Interviewer: The target is a DNA-binding protein from Bacillota, possibly just one domain of it: MKYLSTTQAAERWGLSARRVAILCEQERIAGAQKAGNNWIIPDDAQKPADARIKSGKYIKAKEEDAQ

The starting minibinder is: SKLARRFRIQLENNPDSITVGDVEDNVEDLAEAARTDRKEAREAIEELGRAILESYRRHGKDPELRARYMAIFRRFEAIRRAVYQ

Predicted complex (target, then binder):
């Protein structure tokens, strides 16, 4: 399986690498794993989309403002 | 430029999935460019504006997100004024 860095995923998705790292920390990118101090992301991972989840389970961290 | 390309990719690759958080983050990078590289900001701002509107069109009816979109619009307009001053 091929993996992307946060920079490579950011380029694919039109985001900053900072945003991609936040999404990884929030467990919103399936298969993303921390390898040492860096994230690795499956090259077939989907960009997280807006989920209209009203429960706290999806939107729960203090900076969990993405949805 | 680099920001213009990023914002164009955001709009072209995943227009239906541009979340409020995605555009909030990109607005901050545009704001930084407006202070440090005004030409870069001028080249990128209209693509981000389109991405914000597409995100709002898709998700702006959600009352939990509406206030965040209004704050985005206010900040974007302030940046726009600074960029075209």
């Amino acid at each position: 399986m091929k993996y992307l860095s946060t920079t490579q995923a950011a380029e694919r998705w039109g985001l900053s690498a900072r945003r991609v790292a936040i999404l990884c920390e929030q467990e919103r990118i399936a298969g993303a794993q921390k390898a040492g101090n860096n994230w690795i992301i499956p090259d077939d991972a989907q960009k997280p989309a807006d989920a209209r989840i009203k429960s706290g389970k999806y939107i729960k961290a203090k900076e969990e403002d993405a949805q | 430029s680099k920001l213009a390309r990023r914002f164009r990719i955001q709009l072209e690759n995943n227009p239906d999935s541009i979340t409020v958080g995605d555009v909030e983050d990109n607005v901050e990078d545009l704001a930084e460019a407006a202070r440090t590289d005004r030409k870069e900001a001028r080249e990128a701002i209209e693509e981000l504006g389109r991405a914000i509107l597409e995100s709002y069109r898709r998700h702006g009816k959600d009352p939990e997100l509406r206030a965040r979109y209004m704050a985005i619009f206010r900040r974007f307009e302030a940046i726009r004024r600074a960029v075209y001053q």

Designer: Every structure and binding outcome here is a computed prediction, and none is measured in an assay.

Interviewer: The binder's Gly21, in helix 2, only grazes target Arg19. Is predicted binding tighter or looser after G21L?

Designer: Much looser. The model finds no reliable placement for the binder. I infer that leucine needs more room than this spot offers.

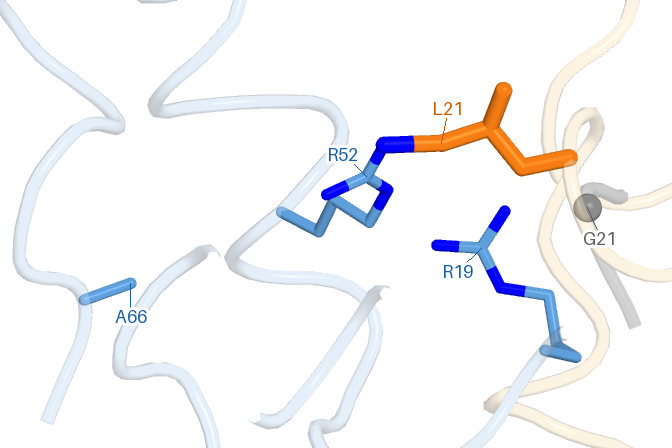
G21L near target Arg19, Arg52 and Ala66, with the old side chain gray, the new one orange and target residues blue. In every panel, a dashed line is a polar contact in that particular model; the discussion ignores those that don't recur across predictions.

Interviewer: The binder's loop residue Glu64 brushes target Lys54. Is modelled binding diminished in the E64D design?

Designer: No, it is undiminished. The binder shifts, and the shorter Asp64 forms a salt bridge with target Arg52. That brings no clear gain, so we leave the swap out.

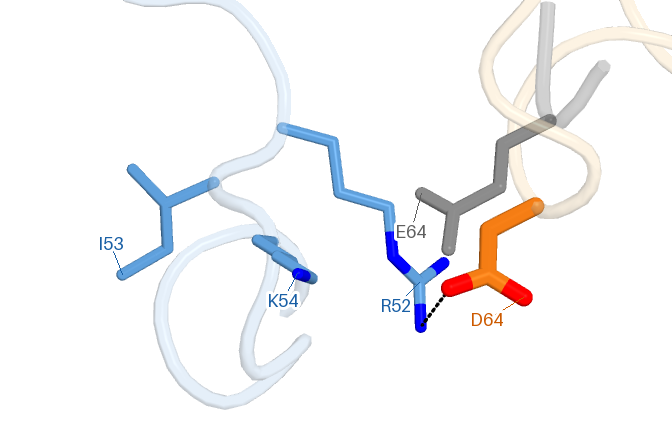
E64D with target Arg52, Ile53 and Lys54.

Interviewer: Gln10, in the binder's helix 1, rests against target Gly14. Is the Q10M design predicted to bind less or more avidly than the parent sequence, our best so far?

Designer: More avidly, and it becomes the parent sequence. Met10 touches the same glycine. Glycine leaves its backbone exposed, and a nonpolar side chain may cover that surface more favorably than a polar amide.

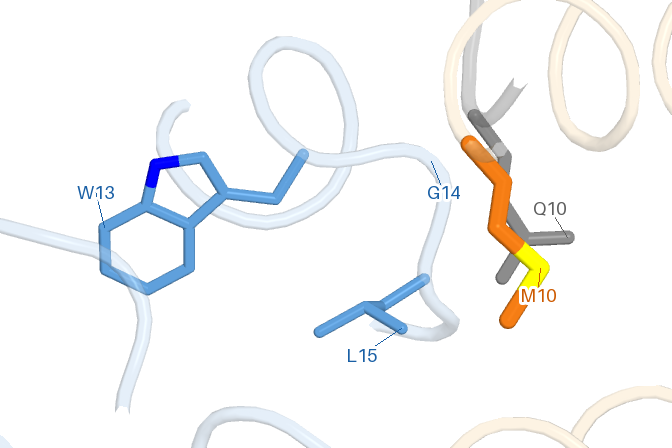
Q10M with target Trp13, Gly14 and Leu15.

Interviewer: The binder's Asp22, in helix 2, lies against target Leu15 and forms salt bridges with Arg19 and Lys47. Does D22N improve predicted affinity?

Designer: No, it drops sharply, and no dependable pose emerges. Asparagine has nearly the same shape but no charge, which suggests that those basic target residues need a negative partner.

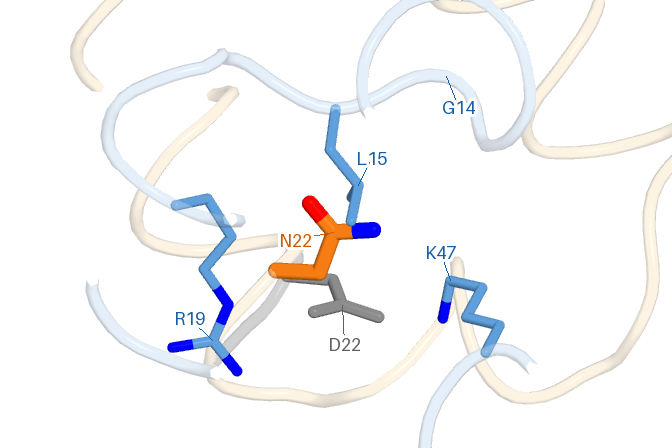
D22N, laid onto the earlier design's pose, with target Gly14, Leu15, Arg19 and Lys47.

Interviewer: Further along the binder's helix 2, Asp29 forms a salt bridge with target Arg18. Is D29E neutral for predicted binding?

Designer: No, it's detrimental. Glu29 touches target Ser16 and loses the salt bridge. The charge is unchanged, so the extra methylene probably carries it out of position.

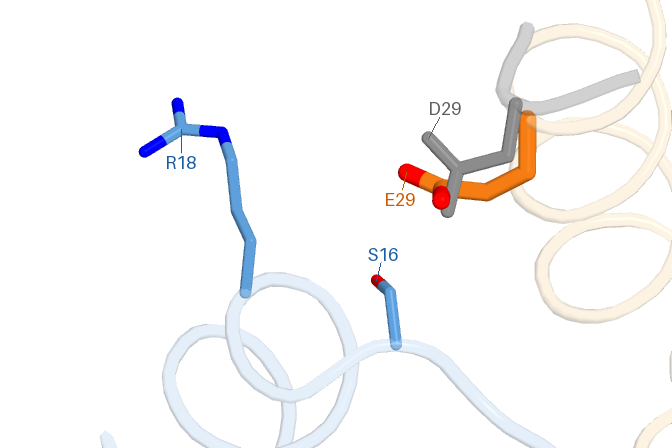
D29E with target Ser16 and Arg18.

Interviewer: The binder's loop residue Asp62 has only glancing contact with target Arg52. Tighter or looser in the model after D62E?

Designer: Neither, really. Glu62 leans on target Tyr58, and the binder's Thr19 gains a hydrogen bond to target Arg19. These contacts apparently add little, and the parent sequence stands.

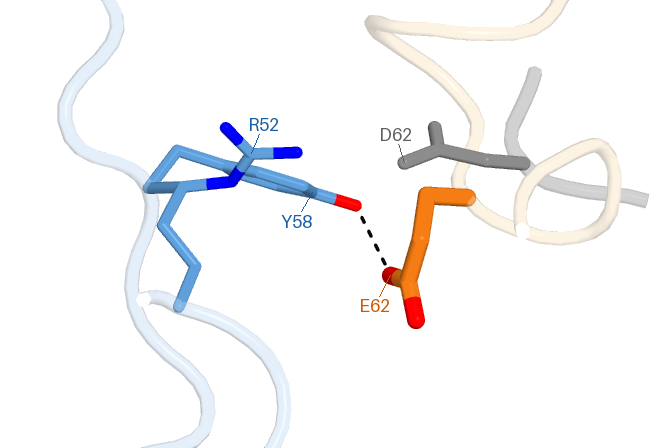
D62E with target Arg52 and Tyr58.

Interviewer: Back at the binder's Gly21, which skims target Arg19, does G21P diminish predicted binding?

Designer: No, it holds about level, though we keep glycine. Pro21 skims the same arginine. Proline is compact and often sits comfortably at the start of a helix, which may explain why it is tolerated where leucine is not.

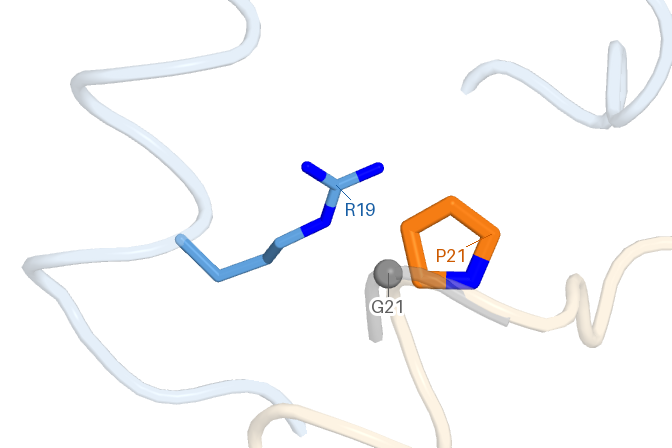
G21P with target Arg19.

Interviewer: Thr19, in the binder's loop before helix 2, sits against target Ala49 and Asp50. Should we expect the T19Y design to bind less or more avidly than the parent sequence?

Designer: Far less avidly. Tyr19 keeps those contacts and adds target Pro48, so the contacts alone don't explain it. Perhaps the ring fits awkwardly, or threonine helps cap the helix that follows.

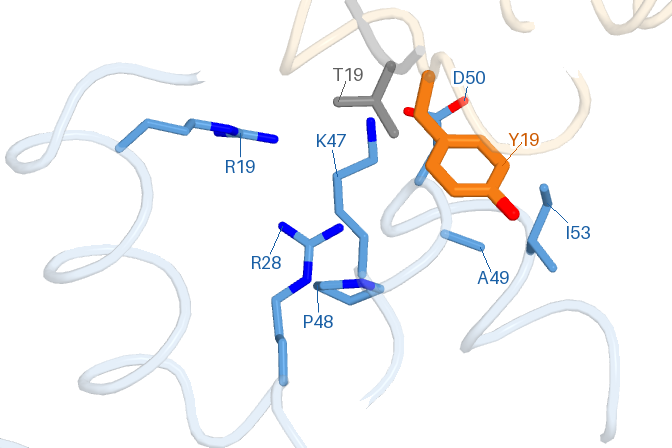
T19Y with nearby target residues, including Pro48, Ala49 and Asp50.

Interviewer: Leu65, in the binder's helix 4, just reaches target Arg52. Does L65Q improve computed affinity?

Designer: No, it is steady, so leucine stays. Gln65 brushes target Ala51 instead. With such faint contact either way, polarity seems to matter little here.

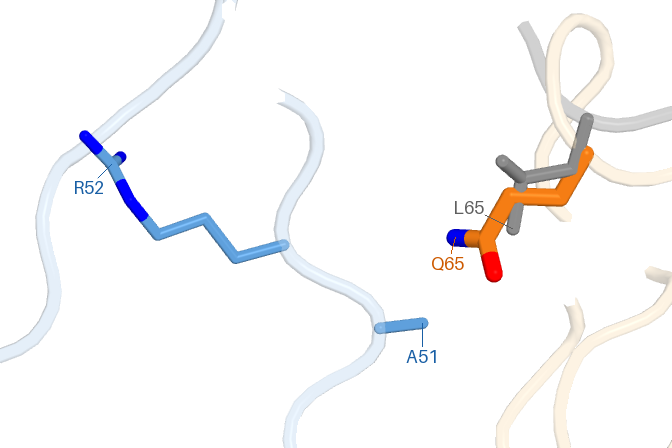
L65Q with target Ala51 and Arg52.

Interviewer: The binder's Asp25, in helix 2, hydrogen-bonds to target Ser16, forms a salt bridge with Arg18 and lies against Arg19. Is D25W neutral in the prediction?

Designer: No, it's severely detrimental, and the model cannot settle on a complex. Tryptophan removes the charge and puts a large ring into a polar site, and either could be responsible.

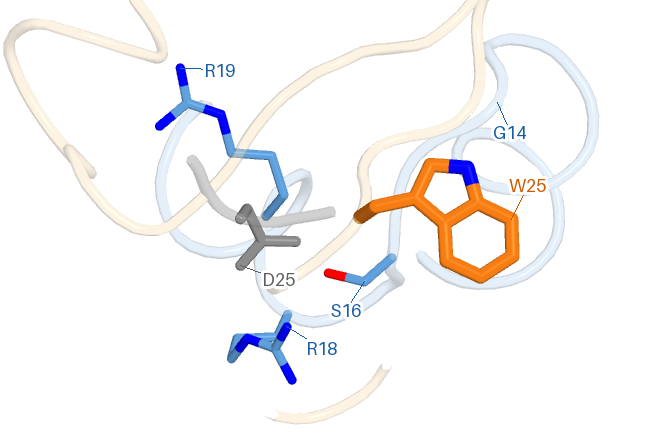
D25W, laid onto the earlier design's pose, with target Gly14, Ser16, Arg18 and Arg19.

Interviewer: The binder's Glu47, in helix 3, has no lasting contact with the target. Is predicted binding tighter or looser after E47Y?

Designer: Tighter, so E47Y joins Q10M in the parent sequence. Tyr47 makes no lasting contact either, leaving the gain unexplained. An effect on the binder's own fold is possible.

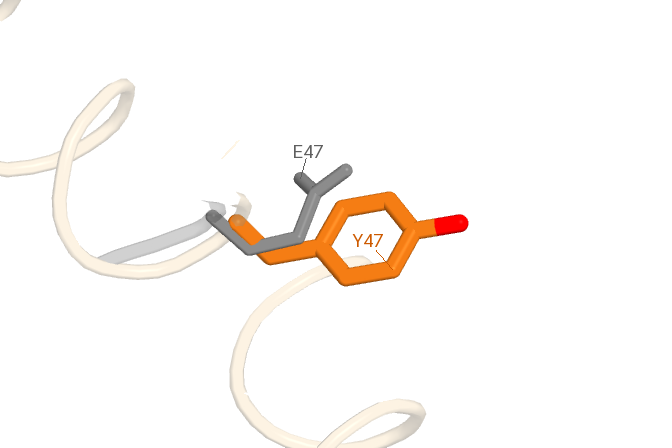
E47Y, with no target residue close enough to draw.

Interviewer: Arg6, in the binder's helix 1, lies across target Gly14, Leu15 and Ser16. Is modelled binding diminished by R6L?

Designer: Yes, greatly, and the binder's placement becomes uncertain. Arginine makes no salt bridge with the target here, so its value may lie in a long, flexible chain that follows the loop as branched leucine cannot.

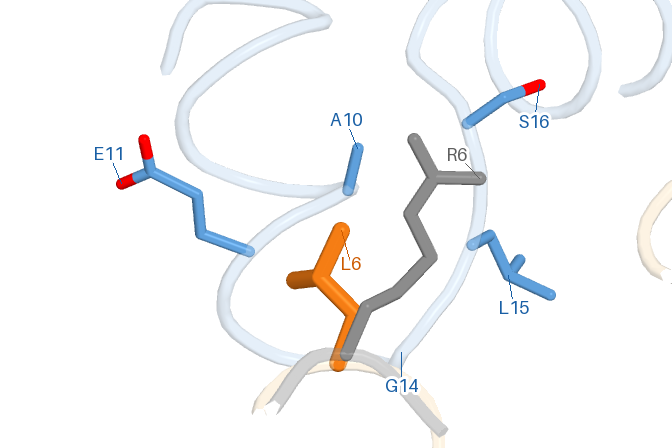
R6L, laid onto the earlier design's pose, with target Ala10, Glu11, Gly14, Leu15 and Ser16.

Interviewer: The binder's Met10 covers target Gly14. Is the M10L design expected to bind less or more avidly than the parent sequence?

Designer: About equally avidly, and methionine stays. Leu10 covers the same glycine, while the binder's Asp62 and Glu64 pick up contacts with target Tyr58. This fits the idea that position 10 favors nonpolar character more than one exact shape.

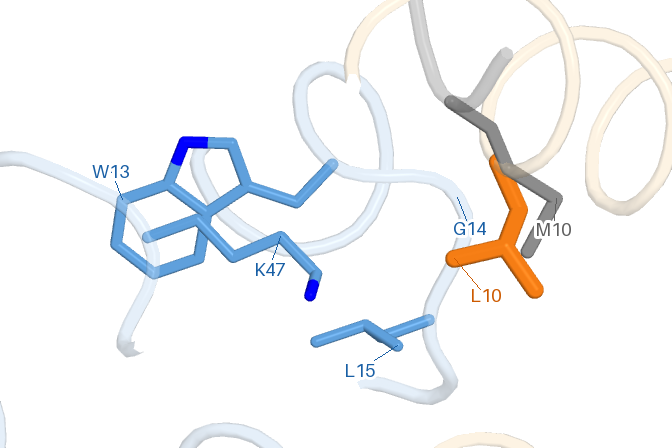
M10L with target Trp13, Gly14, Leu15 and Lys47.

Interviewer: The binder's Asp25 still engages target Ser16, Arg18 and Arg19. With Tyr47 now in the binder, does D25W improve predicted affinity?

Designer: No, it falls steeply again, with no trustworthy pose. The distant tyrosine apparently cannot make up for disrupting this polar site.

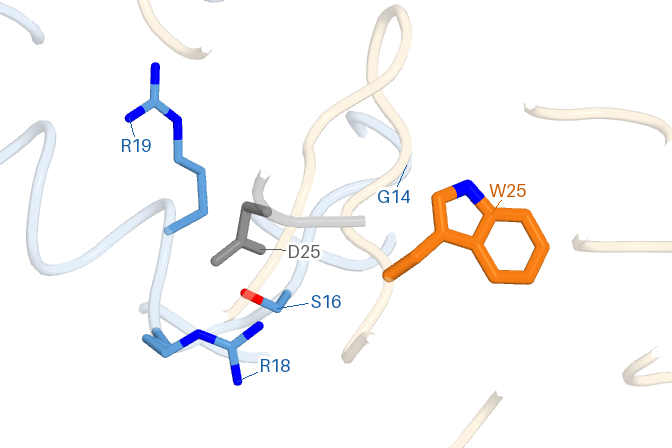
D25W, laid onto the earlier design's pose, beside target Gly14, Ser16, Arg18 and Arg19.

Interviewer: Pro15, in the loop after the binder's helix 1, makes no consistent target contact. Is P15K neutral for computed binding?

Designer: No, it's beneficial, and it enters the parent sequence. Lys15 has no steady contact itself, but its neighbor Asn14 now nestles against target Trp13 and hydrogen-bonds to the backbones of Arg12 and Trp13. Removing the rigid proline probably lets the loop bring Asn14 into place.

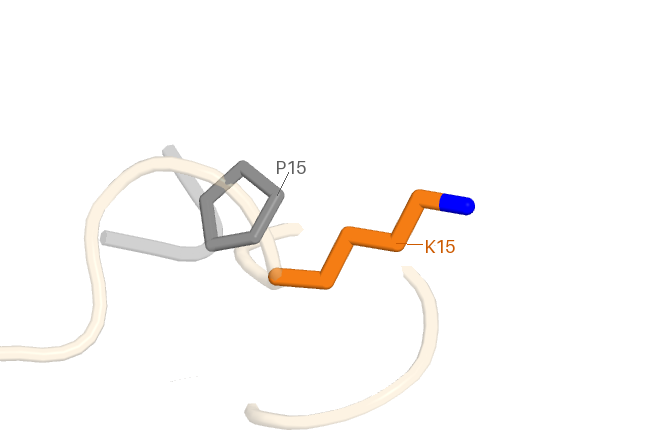
P15K, with no target residue near enough to show.

Interviewer: In that same binder loop, Ile18 grazes target Lys47. Tighter or looser in the prediction after I18P?

Designer: Looser. Pro18 still grazes the lysine, and the binder's Ile9 gains contact with target Trp13, but Asn14 loses its hold on target Arg12 and Trp13. Proline likely constrains the loop in an unhelpful shape.

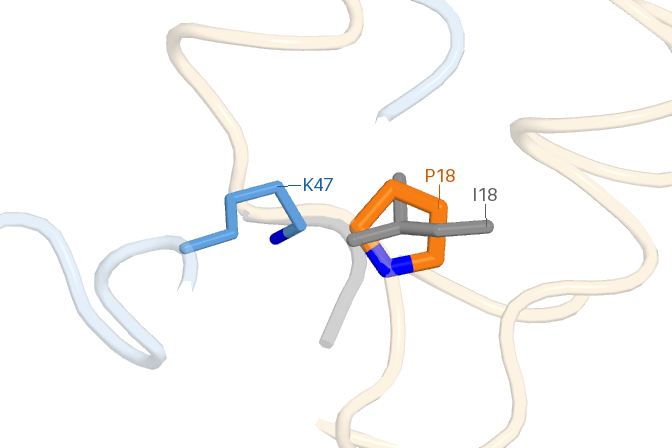
I18P with target Lys47.

Interviewer: The binder's Asp62 now forms a salt bridge with target Arg52 and lies against Tyr58, hydrogen-bonding to it. Does D62Y diminish predicted binding?

Designer: No, it is about the same, and we keep aspartate. Tyr62 rests against target Arg52 and hydrogen-bonds to it. The binder's Glu64 and Leu65 leave target Tyr58, and its Arg68 loses a hydrogen bond to target Ile59. These contacts seem exchangeable.

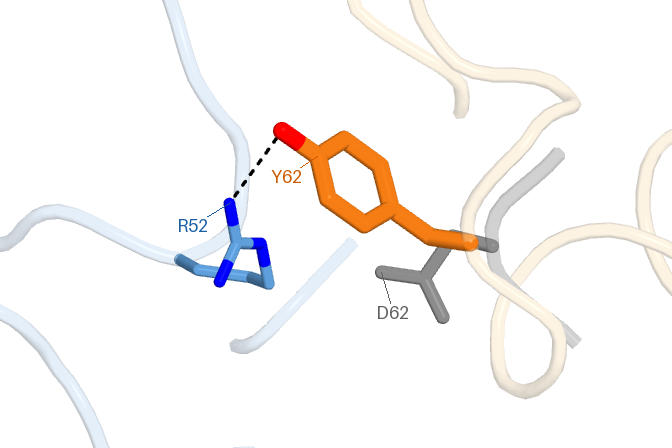
D62Y with target Arg52, the old binder laid onto the new pose.

Interviewer: Arg68, in the binder's helix 4, hydrogen-bonds to the backbone of target Ile59 and touches Ala61. Does the modelled R68H design bind less or more avidly than the parent sequence?

Designer: About equally avidly, so arginine stays. The shorter His68 only brushes target Ile53. The binder's Leu65 meets target Ala51, while its Asp62 releases target Arg52 and Tyr58. Again, this patch appears to contribute little.

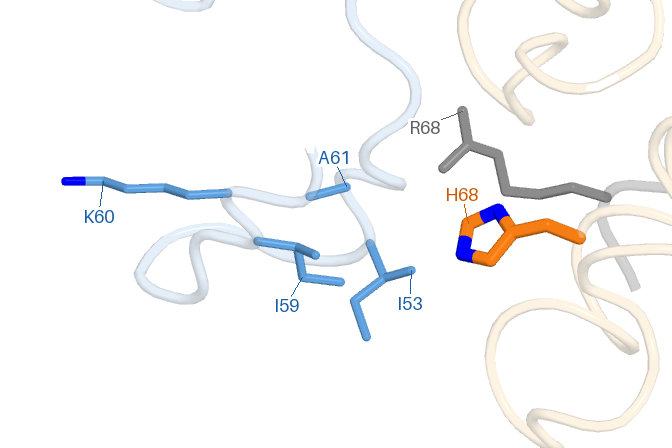
R68H with target Ile53, Ile59, Lys60 and Ala61.

Interviewer: The binder's Asp22 sits against target Leu15 and pairs with Arg19 and Lys47. Does D22E improve predicted affinity?

Designer: No, it drops sharply. Glu22 keeps the salt bridge to target Lys47 but loses the one to Arg19, which pairs with the binder's Asp25 as the pose shifts. The binder's Asn14 and Ser17 also lose contacts. Taken with D22N, this suggests the site needs both aspartate's charge and its short reach.

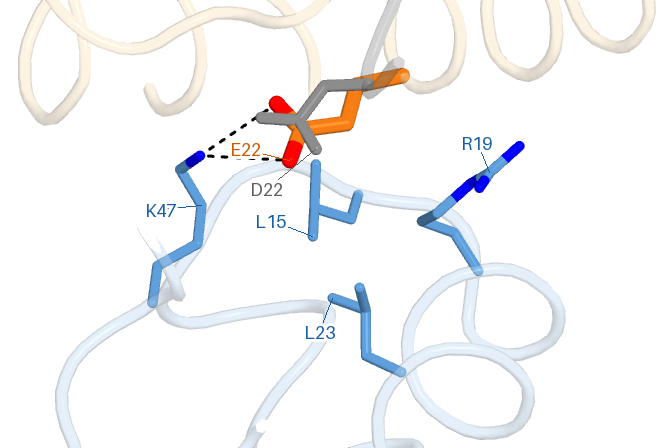
D22E with target Leu15, Arg19, Leu23 and Lys47.

Interviewer: Which design is best overall?

Designer: The one carrying Q10M, E47Y and P15K. It is predicted to bind far better than the start, with a confidently modelled interface: SKLARRFRIMLENNKDSITVGDVEDNVEDLAEAARTDRKEAREAIEYLGRAILESYRRHGKDPELRARYMAIFRRFEAIRRAVYQ

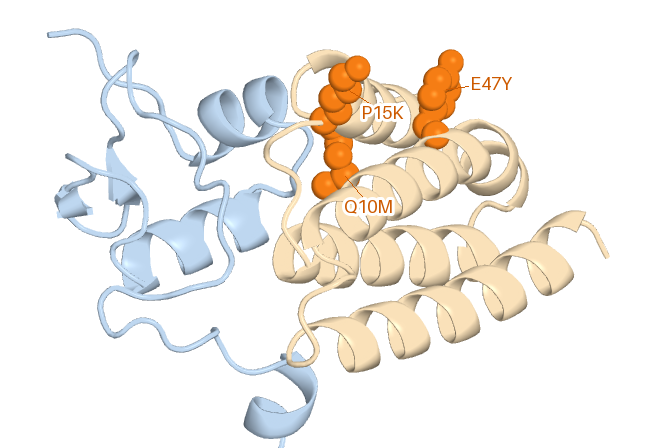
The final complex, with the target pale blue, the binder pale orange and side chains that differ from the start as orange spheres.

Interviewer: What does this target want from a binder?

Designer: The predictions favor short acidic side chains along helix 2: Asp22 facing target Arg19 and Lys47, Asp25 facing Ser16 and Arg18, and Asp29 facing Arg18. On the binder's helix 1, they favor Arg6 and a nonpolar methionine or leucine at position 10, both over the target's Gly14 loop.

In the binder's connecting loop, they favor Thr19 and a backbone that lets Asn14 reach target Arg12 and Trp13, without proline at position 15 or 18. The binder's Tyr47 is favored for unclear reasons, while its positions 62, 64, 65 and 68 tolerate the swaps tried.

They disfavor bulky replacements at binder positions 19, 21 and 25, leucine at 6, loss of charge at 22, and lengthening Asp22 or Asp29 to glutamate.